Biochemist: Which surface does this 88-residue minibinder cover on the protein component of bacterial ribonuclease P?

Target: MNFREDYGLPKNQRLLKVAEFNAVYSRGIAYHHRFFVLFVLEVAPLAKAAPLSPVDSTVRRVGIVAGKKVGGAVKRNRAKRLLREAYRLNKNKLIQGLDIVLVAKRNLPDLTFHEVEKNLLYIFKKANILKKEAAPLS

Starting binder: MSLENKGLGQDFESFEELADEVAEYAETDNEENRKKIKKAIRKIVREYGYGALNLMVNYVMIIDSDGDLEITEEELREIVEEVVEEMQ

Structural biologist: It covers a largely hydrophobic patch, formed by the target's helical V18, F21 and Y25 and strand residues including F39, V65 and V103. Around it lie the target's basic K17, K68, K69 and R106. Every structure and binding verdict here is computed, not measured.

Biochemist: If we introduce L55H into the binder, should we expect an improvement?

Structural biologist: No, expect a decline. L55, in helix 3, rests against the target's N22 and Y25. Histidine hydrogen-bonds to N22 but gives up Y25, and the binder's Y48 loses target V18. The polar bond apparently cannot repay the lost packing, so leucine stays.

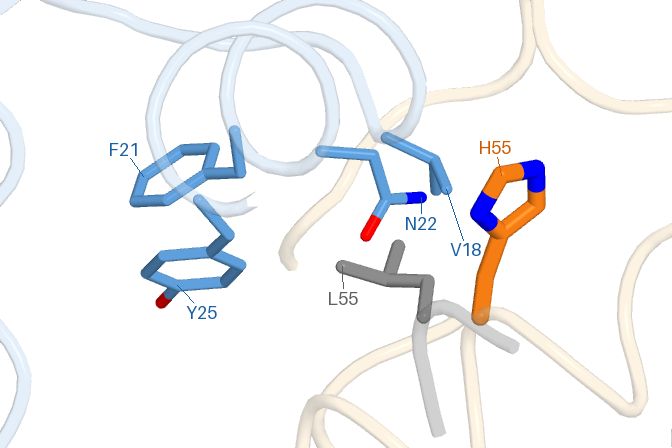
L55H, with the old side chain gray, the new one orange, and target V18, F21, N22 and Y25 blue. Only one of the repeated predictions is pictured each time, with dashes for its possible hydrogen bonds; the discussion ignores those that don't recur across predictions.

Biochemist: Can I order G7W without worrying about losing binding?

Structural biologist: Yes, predicted binding holds steady. The loop glycine only grazes target V18. Tryptophan lies against it, but the binder's Y48 loses its own contact there, so one contact may simply replace another. The starting design remains the current lead.

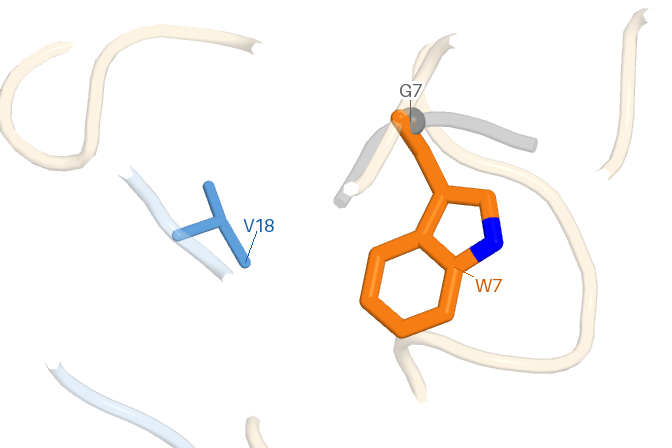
G7W beside target V18.

Biochemist: Would I62D count as an affinity-maturing replacement?

Structural biologist: No, it is predicted to erode affinity. I62, in helix 3, nestles among target Y25, F39 and V103, and aspartate keeps only F39. Contacts shift elsewhere too, including a new salt bridge from binder E16 to target K80, but a charge on this greasy patch probably costs more. Isoleucine stays.

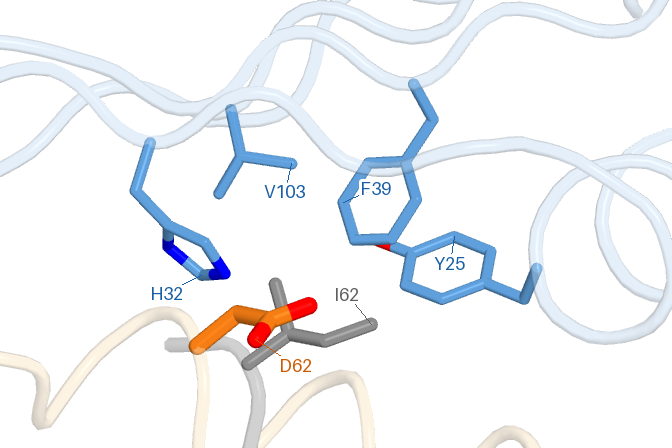
I62D with target Y25, H32, F39 and V103.

Biochemist: Is E16Q+V84A an upgrade over the current lead?

Structural biologist: Yes, it's a predicted upgrade, and both replacements carry forward. E16, in helix 1, hardly reaches target V65 and A66, whereas glutamine, whose amide can donate hydrogen bonds, bonds to the A66 backbone. Binder E24 also settles against target K68. Position 84, in helix 4, has no steady target contact either way. That makes glutamine the likelier contributor, though neither replacement is tested alone.

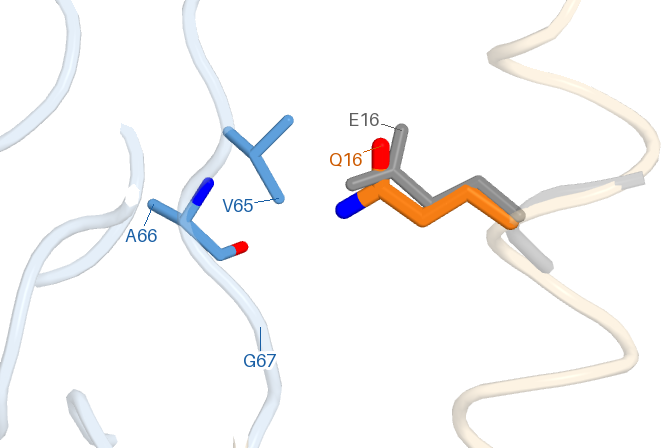
E16Q with target V65, A66 and G67.

Biochemist: Is binding preserved in the Y48F design?

Structural biologist: Yes, essentially preserved in the prediction. Either ring at this helix 2 position leans on target V18, suggesting that the hydroxyl adds little. The current lead keeps tyrosine.

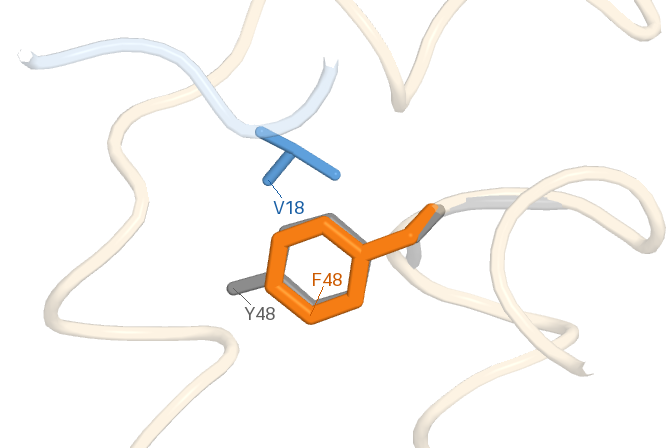
Y48F beside target V18.

Biochemist: Should we expect F15Y+E24W to improve the binder?

Structural biologist: No, expect a decline, so neither is kept. In helix 1, residue 15 still touches target V18 and residue 24 still touches target K68, so the contacts don't explain it. Burying a hydroxyl or removing a negative charge beside a lysine could each be costly.

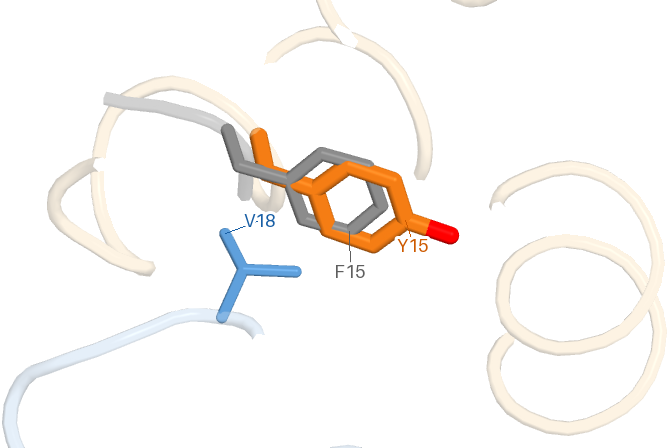
F15Y beside target V18.

Biochemist: Can I order I62V without risking binding?

Structural biologist: Yes, binding is predicted to improve greatly, and this becomes the current lead. Valine is one carbon smaller, yet keeps target Y25, F39 and V103 and adds V37. Binder N58 gains target Y25, binder F12 trades target V18 and Y25 for V65, and binder E24 stops packing against target K68. The smaller branched side chain may let helix 3 seat more snugly.

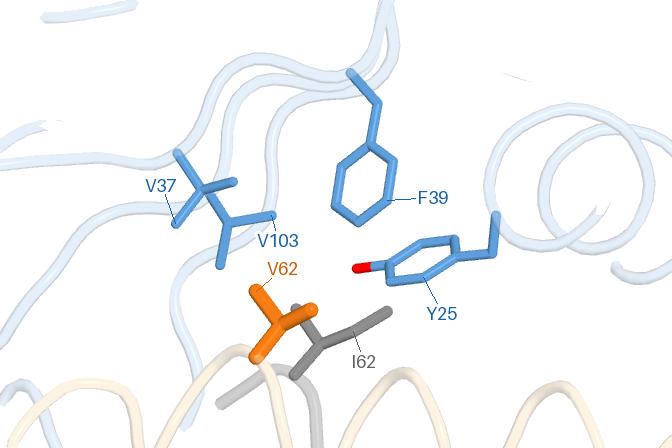
I62V with target Y25, V37, F39 and V103.

Biochemist: Would L8E+V62D mature affinity?

Structural biologist: No, predicted affinity erodes sharply. Glutamate at loop position 8 still touches target A19 but loses leucine's backbone hydrogen bond to it. Aspartate only skims the patch that valine fills, and binder S65 loses a hydrogen bond to target K105. The earlier aspartate result points to position 62, though L8E may contribute. Both are dropped.

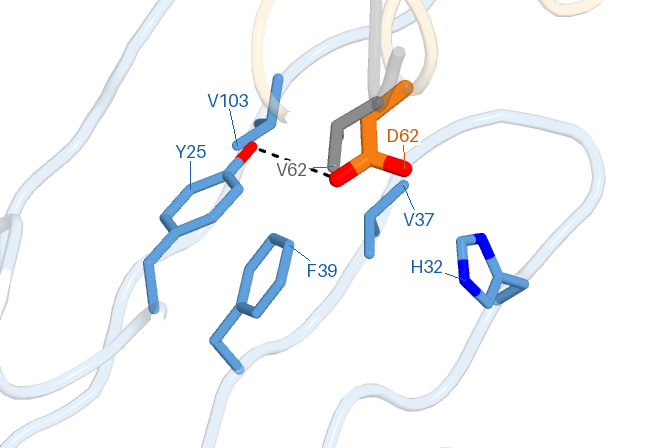
V62D with target Y25, H32, V37, F39 and V103.

Biochemist: Is G9D+V62D an upgrade?

Structural biologist: No, it's a large predicted downgrade, and the current lead stands. Loop residue 9 only brushes target K17 in either form. D62 retains target Y25 and F39 but loses V37 and V103. Binder L8 gains contacts with target V18, while binder S65 again loses its bond to target K105. Stripping water from a carboxylate at 62 is a plausible penalty.

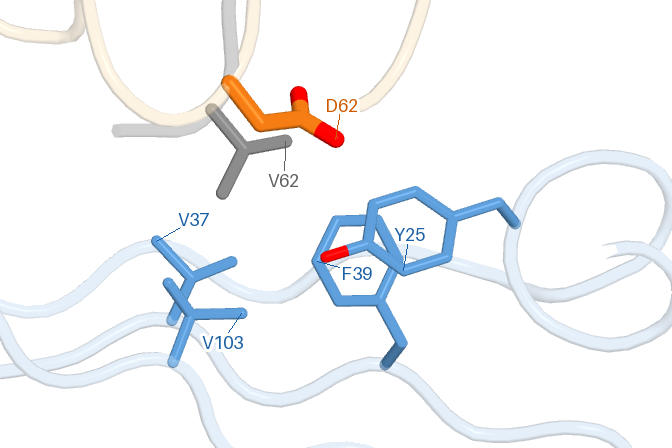
V62D with target Y25, V37, F39 and V103.

Biochemist: With valine now at 62, does Y48F preserve binding?

Structural biologist: Yes, modelled binding is essentially unchanged. Phenylalanine again covers target V18 as tyrosine does, consistent with the ring providing the contact. Y48 stays.

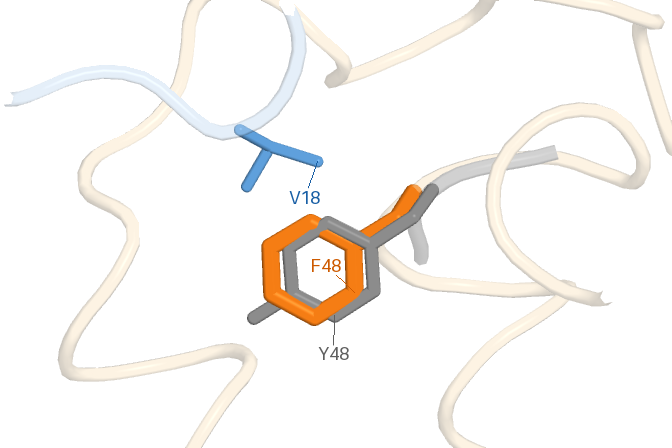
Y48F next to target V18.

Biochemist: If we introduce L8K+Q10V, should binding improve?

Structural biologist: No, expect no meaningful change. Lysine gives up leucine's packing and backbone hydrogen bond with target A19. Valine keeps glutamine's main-chain bond to target V18, which needs no particular side-chain group. The contacts don't show why losing A19 costs so little. Neither replacement is adopted.

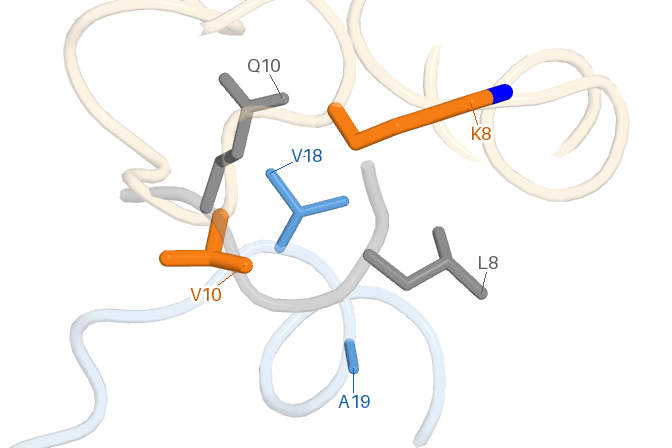
L8K+Q10V with target V18 and A19.

Biochemist: Could I order D20Y+V62W without fear of losing binding?

Structural biologist: No, predicted binding drops steeply, so both are set aside. In the current lead, D20 in helix 1 touches target G67 and K68 and hydrogen-bonds to the K68 backbone, while V62 fills the hydrophobic patch. The new design cannot be placed reliably on the target, so its contacts are unknown. Tryptophan may be too bulky, but losing D20 could matter too.

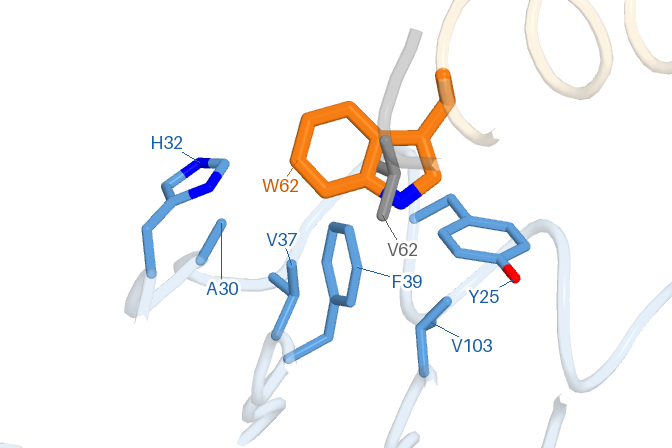
V62W with target Y25, A30, H32, V37, F39 and V103.

Biochemist: Would V62A be considered affinity-maturing?

Structural biologist: No, expected affinity falls a long way. Alanine still meets target Y25 and F39 but no longer reaches V37 or V103. As a lone replacement that adds no charge, it suggests that valine's methyl branches are needed to fill the site. Valine stays.

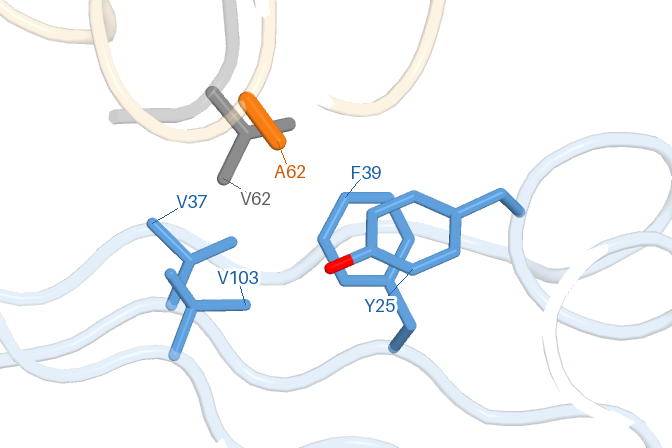
V62A with target Y25, V37, F39 and V103.

Biochemist: Is L8Q+I63Q an upgrade over the current lead?

Structural biologist: Yes, it's a computed upgrade, and both carry forward. Q8 keeps leucine's packing and backbone bond with target A19 and adds a hydrogen bond to target N22. Residue 63, in helix 3, lies against target K69 before and after, and glutamine may suit that charged neighbour better. The credit can't be divided. The gain comes despite binder F12, Q16 and S65 losing their interactions with target V65, A66 and K105, respectively: packing for F12, hydrogen bonds for the others.

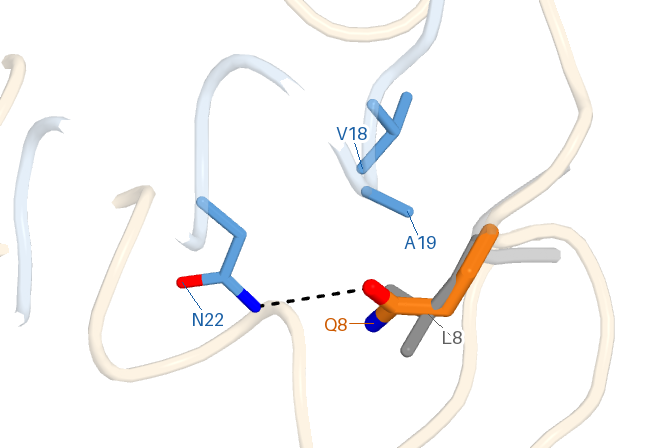
L8Q with target V18, A19 and N22.

Biochemist: Is binding preserved with Q10V alone?

Structural biologist: No, it's predicted to be reduced, so Q10 stays. The backbone bond to target V18 survives, and binder F12, Q16 and L55 pick up contacts, but binder Q8 loses its hydrogen bond to target N22. Since Q10V is neutral when paired with L8K, its cost may depend on having a Q8 bond to disturb.

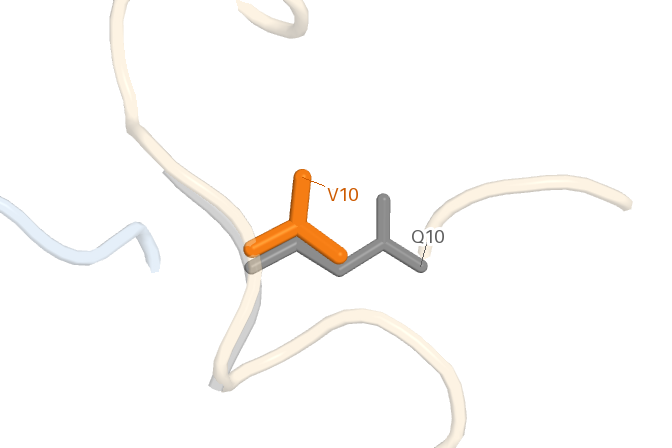
Q10V, with no target residue near enough to be drawn.

Biochemist: Should we expect an improvement from Q10S+V62D?

Structural biologist: No, expect a large decline. Serine loses the backbone bond to target V18, and aspartate keeps only target F39 from valine's contacts. Both the loop and the hydrophobic patch probably suffer, and neither replacement is kept.

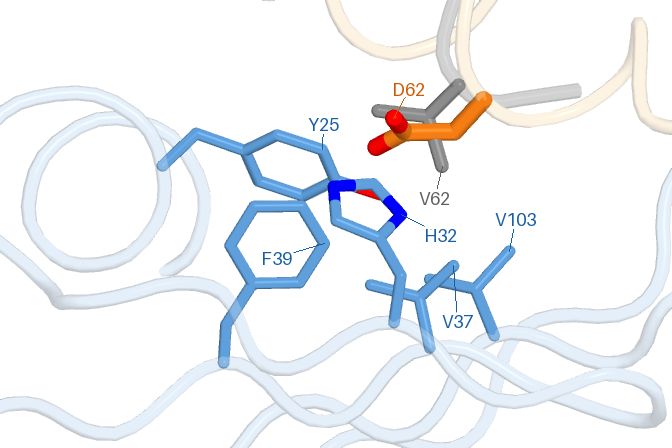
V62D among target Y25, H32, V37, F39 and V103.

Biochemist: Can I order F12Q+Q16F without worrying about binding?

Structural biologist: No, binding is expected to fall sharply, and both are discarded. In helix 1, Q12 still touches target F21 but loses phenylalanine's backbone bond to target L16. F16 presses against target F21 and V65, where glutamine makes little contact, yet binder Q8 loses target A19 and N22. Gains elsewhere, including a salt bridge from binder E13 to target K80, apparently cannot offset the loosened loop.

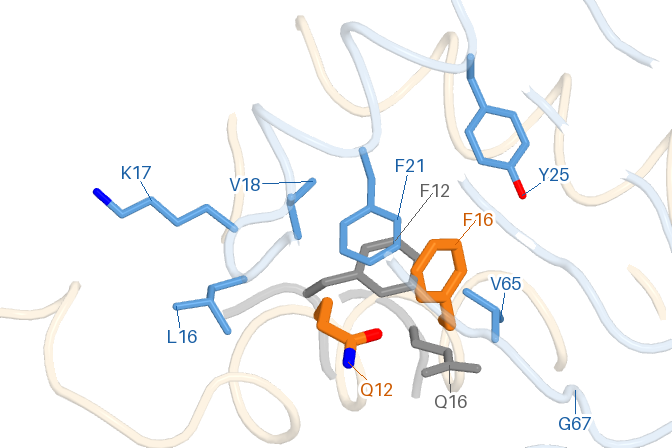
F12Q+Q16F with target L16, K17, V18, F21, Y25, V65 and G67.

Biochemist: Which design comes out best overall?

Structural biologist: The one carrying L8Q+E16Q+I62V+I63Q+V84A. It is predicted to bind far better than the start, with a confidently modelled interface.

Final binder: MSLENKGQGQDFESFQELADEVAEYAETDNEENRKKIKKAIRKIVREYGYGALNLMVNYVMVQDSDGDLEITEEELREIVEEVAEEMQ

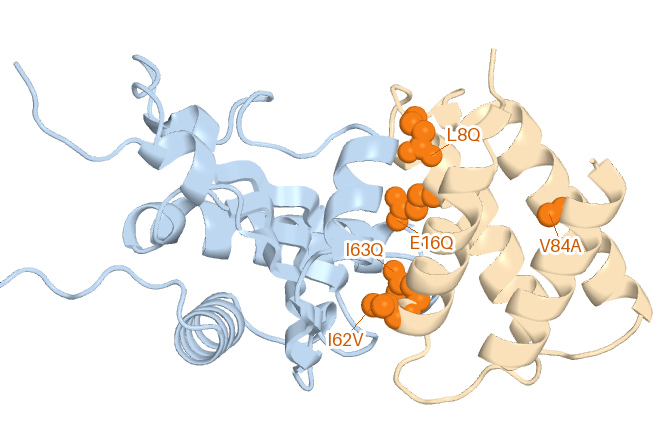
The whole final complex, with the target pale blue, the binder pale orange, and side chains that differ from the start as orange spheres.

Biochemist: So what does this target want from a binder?

Structural biologist: Above all, the predictions favor a compact, branched hydrophobic residue at binder position 62, against target Y25, V37, F39 and V103. Valine does best, ahead of isoleucine. They also favor leucine over histidine at 55, against target Y25, and accept tyrosine or phenylalanine at 48, against target V18.

Binder residues 8, 10 and 12 make backbone hydrogen bonds to target A19, V18 and L16. The favored arrangement has glutamine at 8 and 10 and phenylalanine at 12, with glutamine also at 16 and 63, although the evidence for 8, 12, 16 and 63 comes only from paired replacements. Around the edge, the binder's acidic D11, E24, E27, D64, D66 and D68 form modelled salt bridges with the target's basic residues, mostly untested by replacement.

The predictions argue against aspartate or alanine at 62, and against valine at 10 once Q8 is present. They also disfavor D20Y+V62W, F15Y+E24W and F12Q+Q16F, without showing which member of each pair is responsible.